The site on this anti-sigma factor antagonist from Streptomyces poses a mixed chemical problem. Its loops carry acidic side chains beside an aromatic ring, while the adjoining helices present small polar groups, prolines, valines and an arginine. A partner has to cover the nonpolar surface without stranding the charges around it.

Target sequence: MARETAGPARNSHRPAVTDQPSPTSRHPATEPDERGPISVPPSYEPLHVEIVSLRDHVLVRVRGELDCDTGPDLFATLAPLAHHRVELDFSQVHFMDSTGLNILRSQRRASRQAGGDLCLRLYTPPVRRVLDVTRTFDYLTAPCDA

Starting binder, a 74-residue helical miniprotein: SREDLKAMARLLDELLDAFEDGDSEAAKEVKRVLYDGYAELNEVLANPDNSEPEQEELVRRVFAEVEAALKKYQ

Structure prediction before any mutation:
């Protein structure tokens, strides 16, 4: 059996046999230069939210990443809007995971209970993928009821 | 760790984006492996009760499956 034992074993493991991984220099190169002069940049792009009040509804445009670190900021924005018809524009959301998705699902439920609604109007392929794997696409993209 | 789970999910998401338009049977197989791993990672991310060893095992298994699929594609 061919053994490409080259290294998947944690890569940092040193079999005496093959010892020159062109190391996984996938990332570390960036930090040396730059910790000193400026504050540490976040590991993820922060979440930015814009609210546009229109005659018959509220448009909420979101940019960045939605996960457990940024979800609370989005929740704080959306919770006061629960009695409005809210349409989400996620066309600038380039990452979302299931923890972030749970915020959206819970908010749609809460908004409907409060007499409003919330739906996802625009999204990106990454957002679509988490909706698909969680089987929530139809629920979240169904249009707001009048 | 949960950070490792998030990093792996982000990597798989980027790979799925790169394979989005692939129509060959080889590309479809890569997408299937990516999609299955992505779904498992997101399921675990949604549940905070997972143990650290289970998280580590999942990350390693998904990485190995993805690596193998990518090697076959090339």
């Amino acid at each position: 059996m061919a053994r490409e034992t080259a290294g998947p074993a944690r890569n940092s493991h040193r079999p005496a046999v093959t010892d020159q991984p062109s190391p996984t220099s996938r990332h570390p190169a960036t930090e040396p230069d730059e910790r000193g002069p400026i504050s540490v940049p976040p590991s993820y792009e922060p979440l930015h939210v814009e609210i546009v009040s229109l005659r018959d509804h509220v448009l909420v445009r979101v940019r960045g990443e939605l996960d457990c670190d940024t979800g609370p900021d989005l929740f704080a924005t959306l919770a006061p809007l629960a009695h409005h018809r809210v349409e989400l524009d996620f066309s600038q959301v380039h990452f979302m995971d299931s923890t972030g998705l749970n915020i959206l699902r819970s908010q749609r439920r809460a908004s409907r209970q409060a007499g409003g609604d919330l739906c996802l109007r625009l999204y990106t392929p990454p957002v679509r993928r988490v909706l698909d794997v969680t089987r929530t696409f139809d629920y979240l993209t169904a249009p707001c009821d009048a | 760790s949960r950070e490792d789970l998030k990093a792996m999910a982000r990597l798989l998401d980027e790979l799925l984006d790169a394979f989005e338009d692939g129509d060959s049977e080889a590309a479809k197989e890569v997408k299937r492996v990516l999609y299955d791993g992505y779904a498992e990672l997101n399921e675990v991310l949604a549940n905070p009760d997972n143990s650290e060893p289970e998280q580590e095992e999942l990350v390693r298994r998904v990485f190995a499956e993805v690596e193998a699929a990518l090697k076959k594609y090339q």

The binder's first helix runs past the target's Glu65, Asp69, Phe95, Pro126 and Arg129, and its second meets Asp97, Ser98, Arg129 and Val133. Each step mutates the binder and compares it with the baseline, the best design so far. All structures and outcomes here are computed, and none has been tested by experiment.

## Step 1: Position 13

The predicted effect of p.Asp13Asn is stronger binding, and the variant becomes the baseline. Asp13, in the first helix, rests on the target's Pro126 and forms a salt bridge with Arg129. Asparagine keeps the packing and hydrogen-bonds to the arginine instead. A neutral amide may be cheaper to shield from water beside the proline.

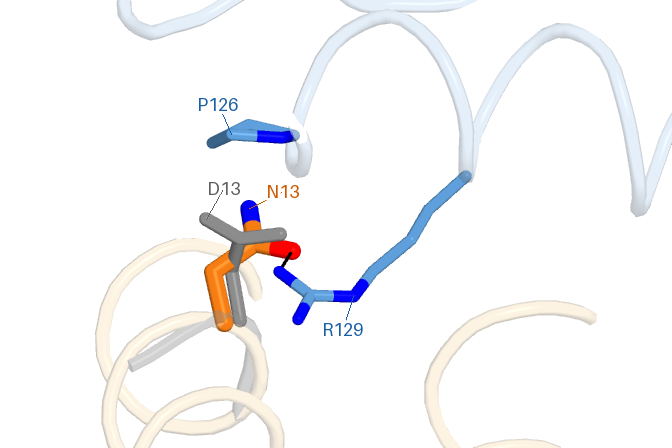
Mutation p.Asp13Asn beside target Pro126 and Arg129, with the old side chain gray, the new one orange and target residues blue. Each close-up shows one of several predicted models, with close polar atoms joined by dashes; some don't hold up in repeat predictions, and the text doesn't count them.

## Step 2: Position 17

Set against the baseline, p.Asp17Tyr is predicted to bind far more weakly. Asp17, a turn further along, forms a salt bridge with the target's Arg129, and with tyrosine there the binder has no reliable placement. Losing the arginine's remaining acidic partner is a plausible cause, as is the ring's bulk.

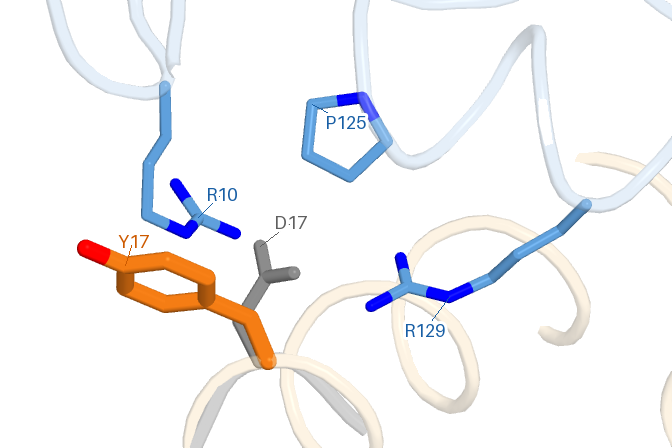
Mutation p.Asp17Tyr, overlaid on the earlier pose, near target Pro125 and Arg129.

## Step 3: Positions 10 and 52

The p.Arg10Lys + p.Glu52Arg variant is expected to bind better, and both mutations are kept. Lys10 retains the arginine's salt bridge to target Glu65 and its packing on Phe95, and the binder's Lys6 now also pairs with Glu65. Position 52, in the third helix, makes no lasting contact either way, though added positive charge might suit the acidic loops. Neither mutation can be credited alone.

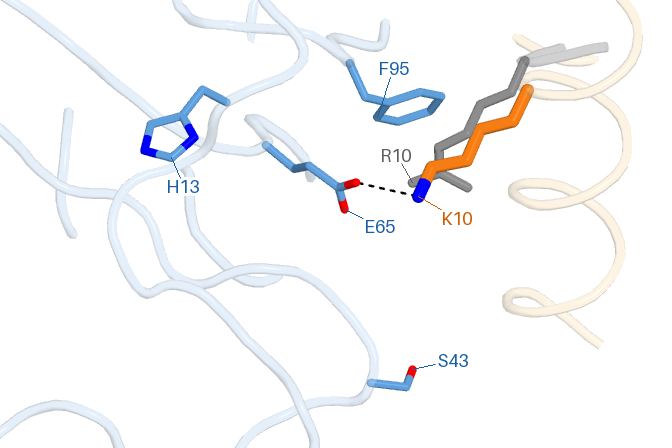
Mutation p.Arg10Lys with target Glu65 and Phe95.

## Step 4: Position 16

For the p.Leu16Tyr variant, predicted affinity declines sharply. Both side chains lie against the target's Arg129, but with Tyr16 present the binder's Tyr35 leaves that arginine for Asp132. The larger ring probably disturbs the packing where the first two helices meet.

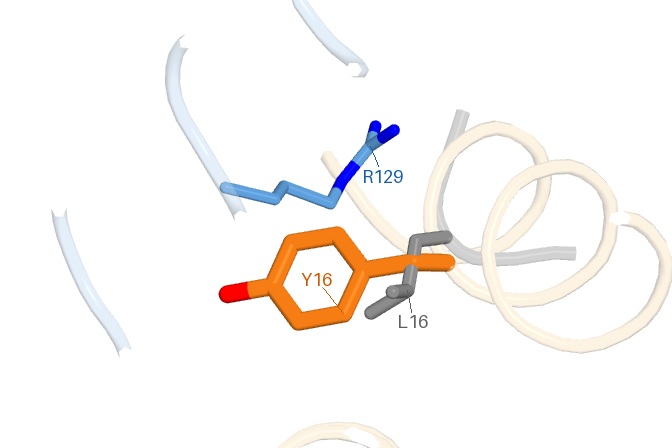
Mutation p.Leu16Tyr beside target Arg129.

## Step 5: Positions 38 and 46

The modelled effect of p.Tyr38Lys + p.Ala46Thr is much weaker binding. In the second helix, Tyr38 covers the target's Arg129, Val130 and Val133, while Ala46 only grazes Ser98 and Thr99. The variant's position on the target becomes uncertain. Lysine brings a positive charge to valines and an arginine, and threonine adds a branch that helices disfavor, so either could be responsible.

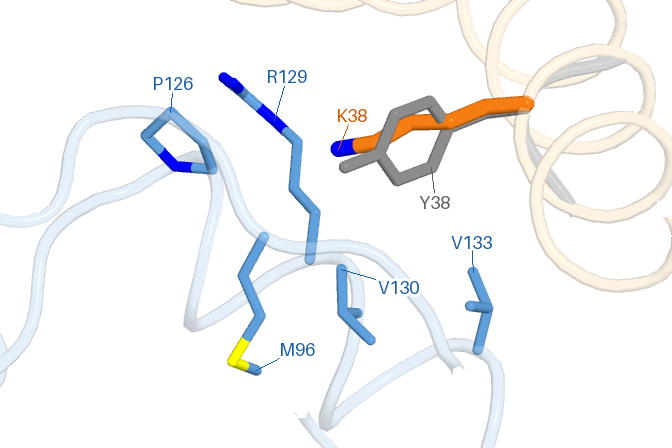
Mutation p.Tyr38Lys, overlaid on the earlier pose, near target Arg129, Val130 and Val133.

## Step 6: Position 38

Compared with the baseline, p.Tyr38Leu gives stronger predicted binding and is carried forward. Leucine touches only Arg129 of the tyrosine's former partners, while the binder's Asn42 gains contact with the target's Val130. A compact nonpolar side chain may let the helix seat more comfortably, even though it covers less surface.

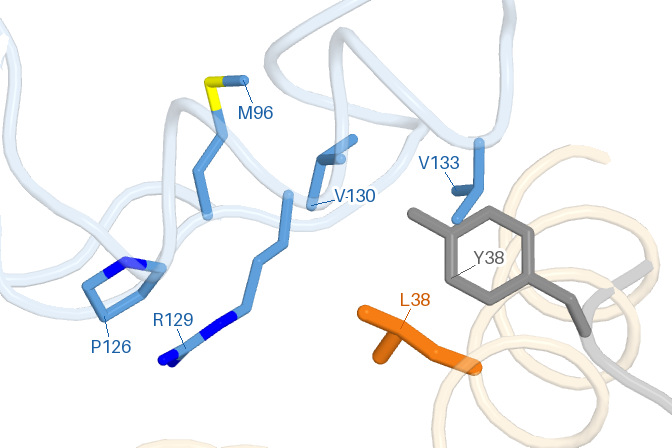
Mutation p.Tyr38Leu with target Arg129, Val130 and Val133.

## Step 7: Position 9

The p.Ala9Ile variant is predicted to bind better and becomes the baseline. Like alanine, isoleucine lies against the target's Phe95, but it offers the ring more hydrocarbon, which probably explains the gain. In the second helix, Leu38 now reaches the target's Val133 and Asn42 loses touch with Val130.

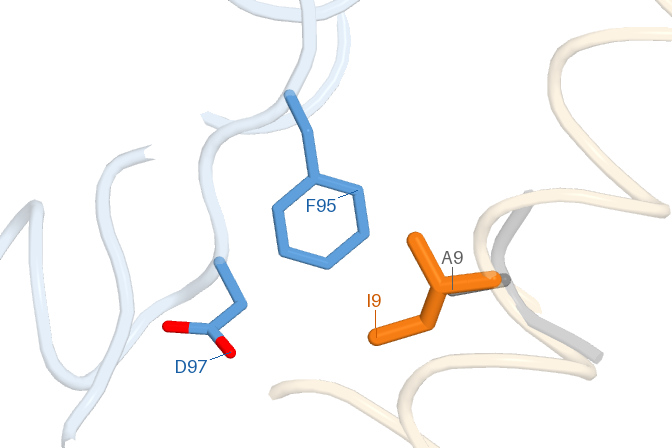
Mutation p.Ala9Ile beside target Phe95 and Asp97.

## Step 8: Positions 10 and 46

For p.Lys10His + p.Ala46Asn, computed affinity holds about steady, so the baseline stays. His10 keeps the packing on target Phe95 but gives up the salt bridge to Glu65. Where Ala46 uses its backbone to hydrogen-bond to Ser98, Asn46 bonds to the target's Ser98 and Asn102. The mutations could offset each other, or each could matter little.

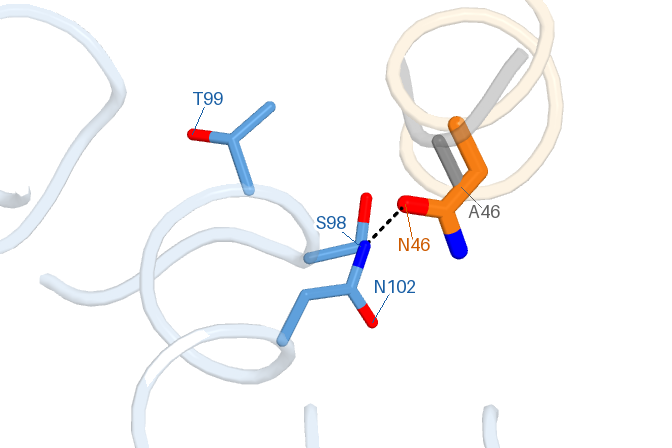
Mutation p.Ala46Asn with target Ser98, Thr99 and Asn102.

## Step 9: Position 42

The expected effect of p.Asn42Ser is far weaker binding. Asn42, in the second helix, packs against the target's Ser98 and hydrogen-bonds to it through both backbone and side chain. Serine keeps only the bond from its own backbone, and Ala46 loses its bond to Ser98 as well. The amide's reach to the target's main chain appears to anchor this end of the helix.

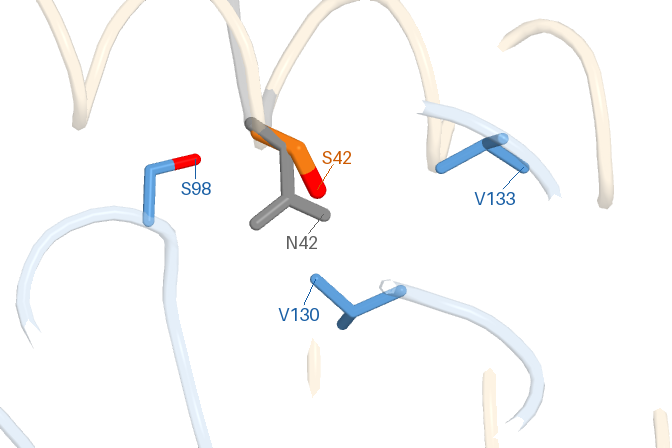
Mutation p.Asn42Ser with target Ser98, Val130 and Val133.

## Step 10: Position 10

Relative to the baseline, p.Lys10Arg is predicted to be equivalent and is not adopted. Either residue pairs with the target's Glu65 and lies on Phe95, while the binder's Lys6 trades Glu65 for Asp69. This hints that Arg52 contributed in step 3, although the binder has changed since then.

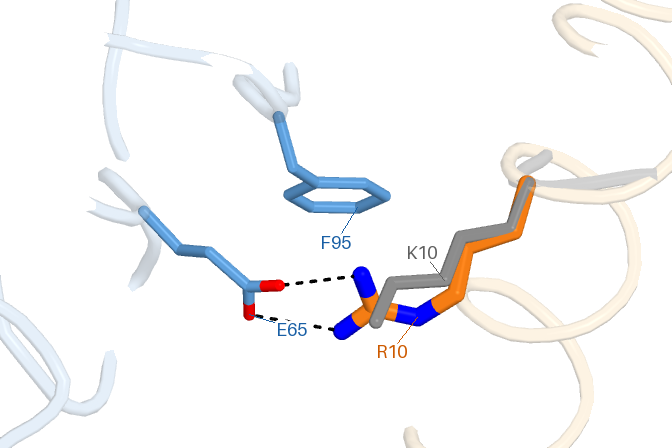
Mutation p.Lys10Arg with target Glu65 and Phe95.

## Step 11: Positions 16 and 38

The p.Leu16Asp + p.Leu38Phe variant is modelled as binding far worse and is dropped. Asp16 adds a salt bridge to the target's Arg129 and Phe38 extends its packing to Val130, but the binder's Tyr35 loses contact with Arg129. The new contacts may not repay the cost of putting a carboxylate and a rigid ring where leucines fitted.

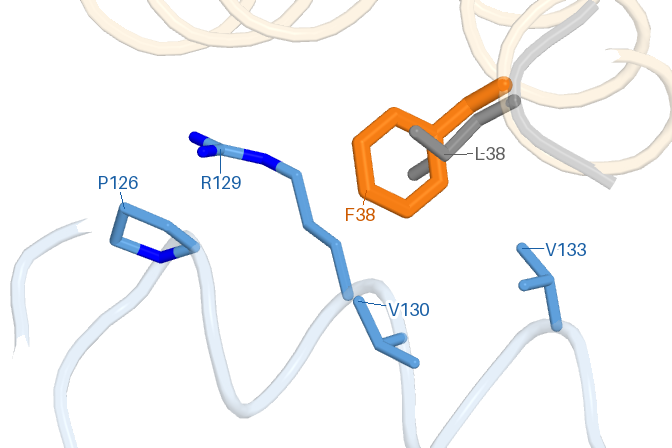
Mutation p.Leu38Phe with target Arg129, Val130 and Val133.

## Step 12: Position 46

For p.Ala46Tyr, predicted affinity falls steeply. Ala46 sits close enough for its backbone to bond to the target's Ser98, and the tyrosine variant finds no convincing arrangement on the target. Since asparagine is tolerated here in step 8, the likely obstacle is the size of the ring.

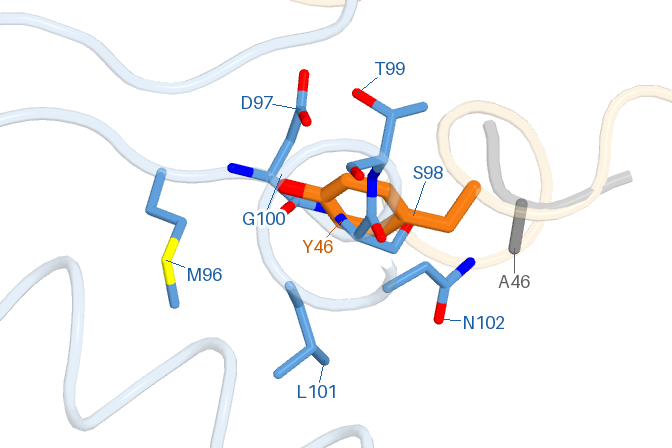
Mutation p.Ala46Tyr, overlaid on the earlier pose, near target Ser98, Thr99 and Asn102.

## Step 13: Position 39

The computed effect of p.Ala39Met is much weaker binding. Ala39, in the second helix, rests on the target's Val133, and methionine leaves the binding geometry unresolved. Both are nonpolar, so the gap probably has room for little more than a methyl group.

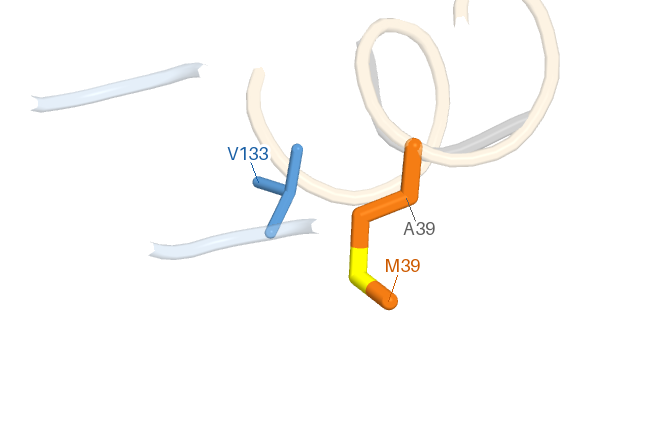
Mutation p.Ala39Met, overlaid on the earlier pose, beside target Val133.

## Step 14: Positions 45 and 51

Against the baseline, p.Leu45Val + p.Ser51Thr is predicted to be about equal, and neither is retained. Valine preserves the leucine's packing on the target's Asp97, and position 51, in a binder loop, has no persistent contact before or after. These conservative changes seem to leave the interface largely intact.

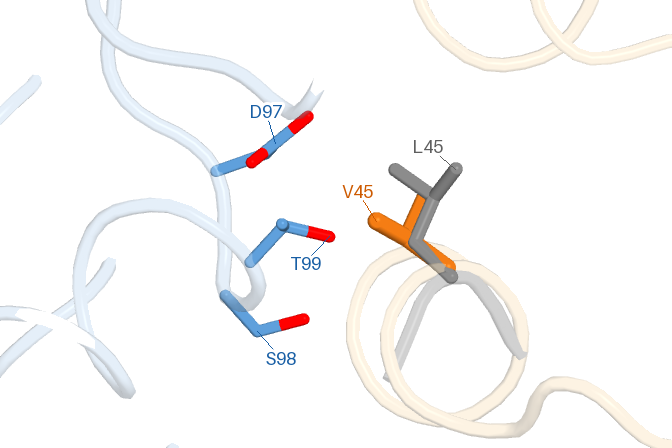
Mutation p.Leu45Val with target Asp97, Ser98 and Thr99.

## Step 15: Position 10

The p.Lys10His variant brings no clear gain or loss in predicted binding, and Lys10 stays. Histidine still lies on the target's Phe95 and replaces the salt bridge to Glu65 with a hydrogen bond. A full positive charge therefore seems dispensable here, and by extension Asn46 is probably close to neutral in step 8.

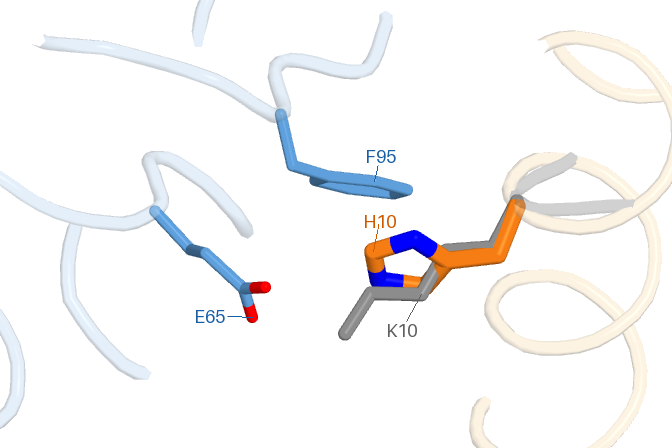
Mutation p.Lys10His with target Glu65 and Phe95.

## Step 16: Position 38

For p.Leu38Phe alone, modelled affinity declines. The ring touches the target's Val130 as well as Arg129 and Val133, much as the original tyrosine does, and both aromatics fare worse than leucine. Fit apparently matters more than coverage. The loss is smaller than in step 11, which suggests that Asp16 carries a penalty of its own.

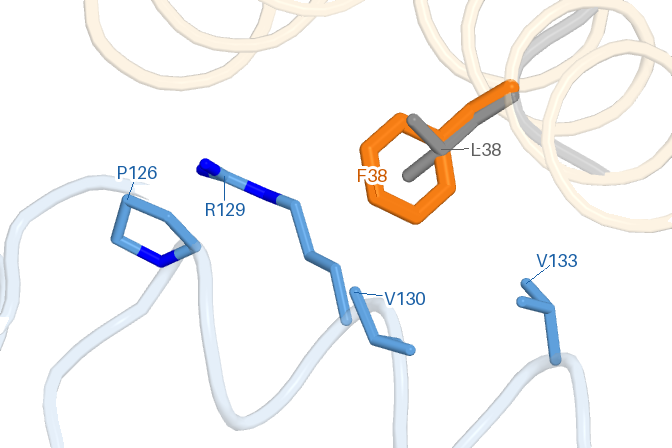
Mutation p.Leu38Phe with target Arg129, Val130 and Val133.

## Step 17: Position 3

The predicted effect of p.Glu3Ile is far weaker binding. Glu3, at the start of the first helix, lies near the like charge of the target's Asp69, yet replacing it leaves the binder without a dependable placement. The contacts do not explain this result.

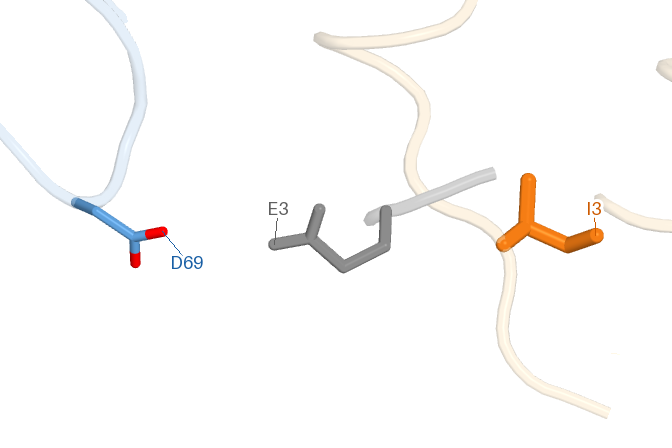
Mutation p.Glu3Ile, overlaid on the earlier pose, beside target Asp69.

## Step 18: Positions 17 and 35

Next to the baseline, p.Asp17Tyr + p.Tyr35Glu is expected to bind much more weakly. Asp17 pairs with the target's Arg129 while Tyr35 packs against it, and the variant has no well-defined binding mode. An acid on the second helix does not rescue Tyr17, which is already damaging in step 2, so the effect of Glu35 itself remains unknown.

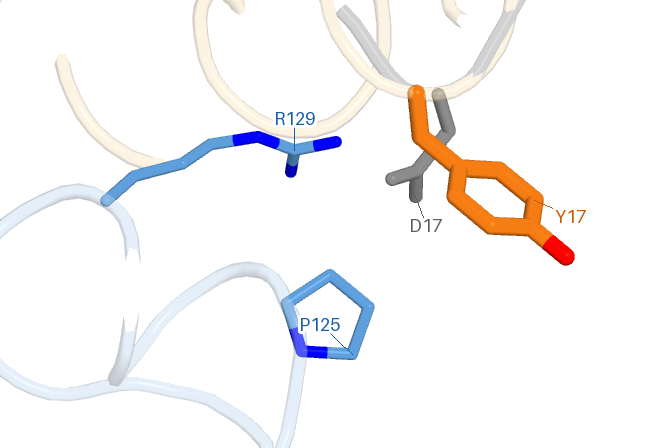
Mutation p.Asp17Tyr, overlaid on the earlier pose, near target Pro125 and Arg129.

## Step 19: Positions 2 and 17

The p.Arg2Thr + p.Asp17Thr variant is predicted to bind far worse and is set aside. Arg2 only brushes the target's Cys68 and Thr99, whereas Asp17 supplies the salt bridge to Arg129. Again the binder cannot be placed with confidence. Every variant lacking Asp17 fares badly, which points to the lost charge, though a contribution from Thr2 cannot be excluded.

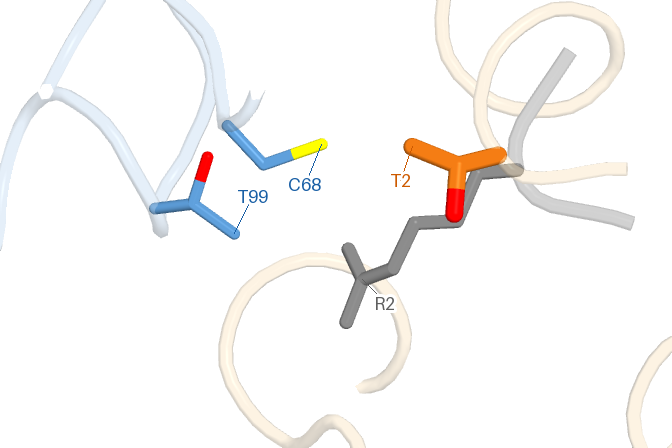
Mutation p.Arg2Thr, overlaid on the earlier pose, near target Cys68 and Thr99.

## What the site asks of a binder

The best design is the baseline from step 7, carrying p.Ala9Ile + p.Arg10Lys + p.Asp13Asn + p.Tyr38Leu + p.Glu52Arg. Its interface is modelled with confidence, and its predicted binding is far stronger than that of the starting binder.

Final binder: SREDLKAMIKLLNELLDAFEDGDSEAAKEVKRVLYDGLAELNEVLANPDNSRPEQEELVRRVFAEVEAALKKYQ

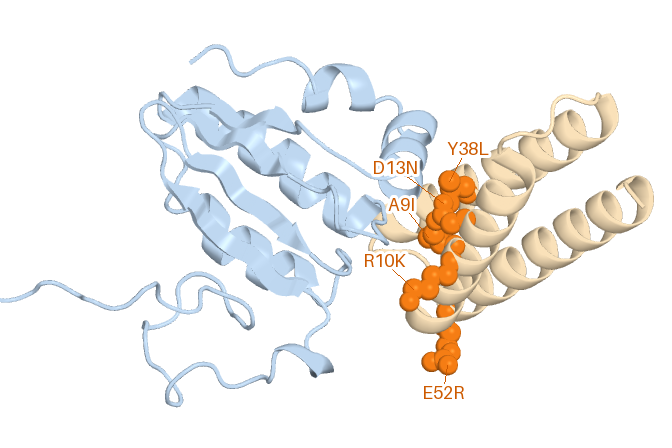
The final complex, with the target pale blue, the binder pale orange and side chains that differ from the start as orange spheres.

Around the target's Arg129, the predictions favor an acid at binder position 17, a neutral amide at 13 and leucines at 16 and 38, with Tyr35 packed alongside. Against Val133 they favor a small residue at 39, and at Ser98 an asparagine at 42 that can reach the backbone. Phe95 is best served by the larger hydrocarbon of Ile9. Position 10 accepts lysine, arginine or histidine, and Lys6 pairs with the nearby acids Glu65 and Asp67.

The predictions argue against aromatic rings at 16, 17, 38 and 46, a long side chain at 39, serine at 42 and probably an acid at 16. They also favor keeping Glu3 over isoleucine, despite its apparent charge conflict. On this surface, an added contact seems worthwhile only when the side chain making it fits the space.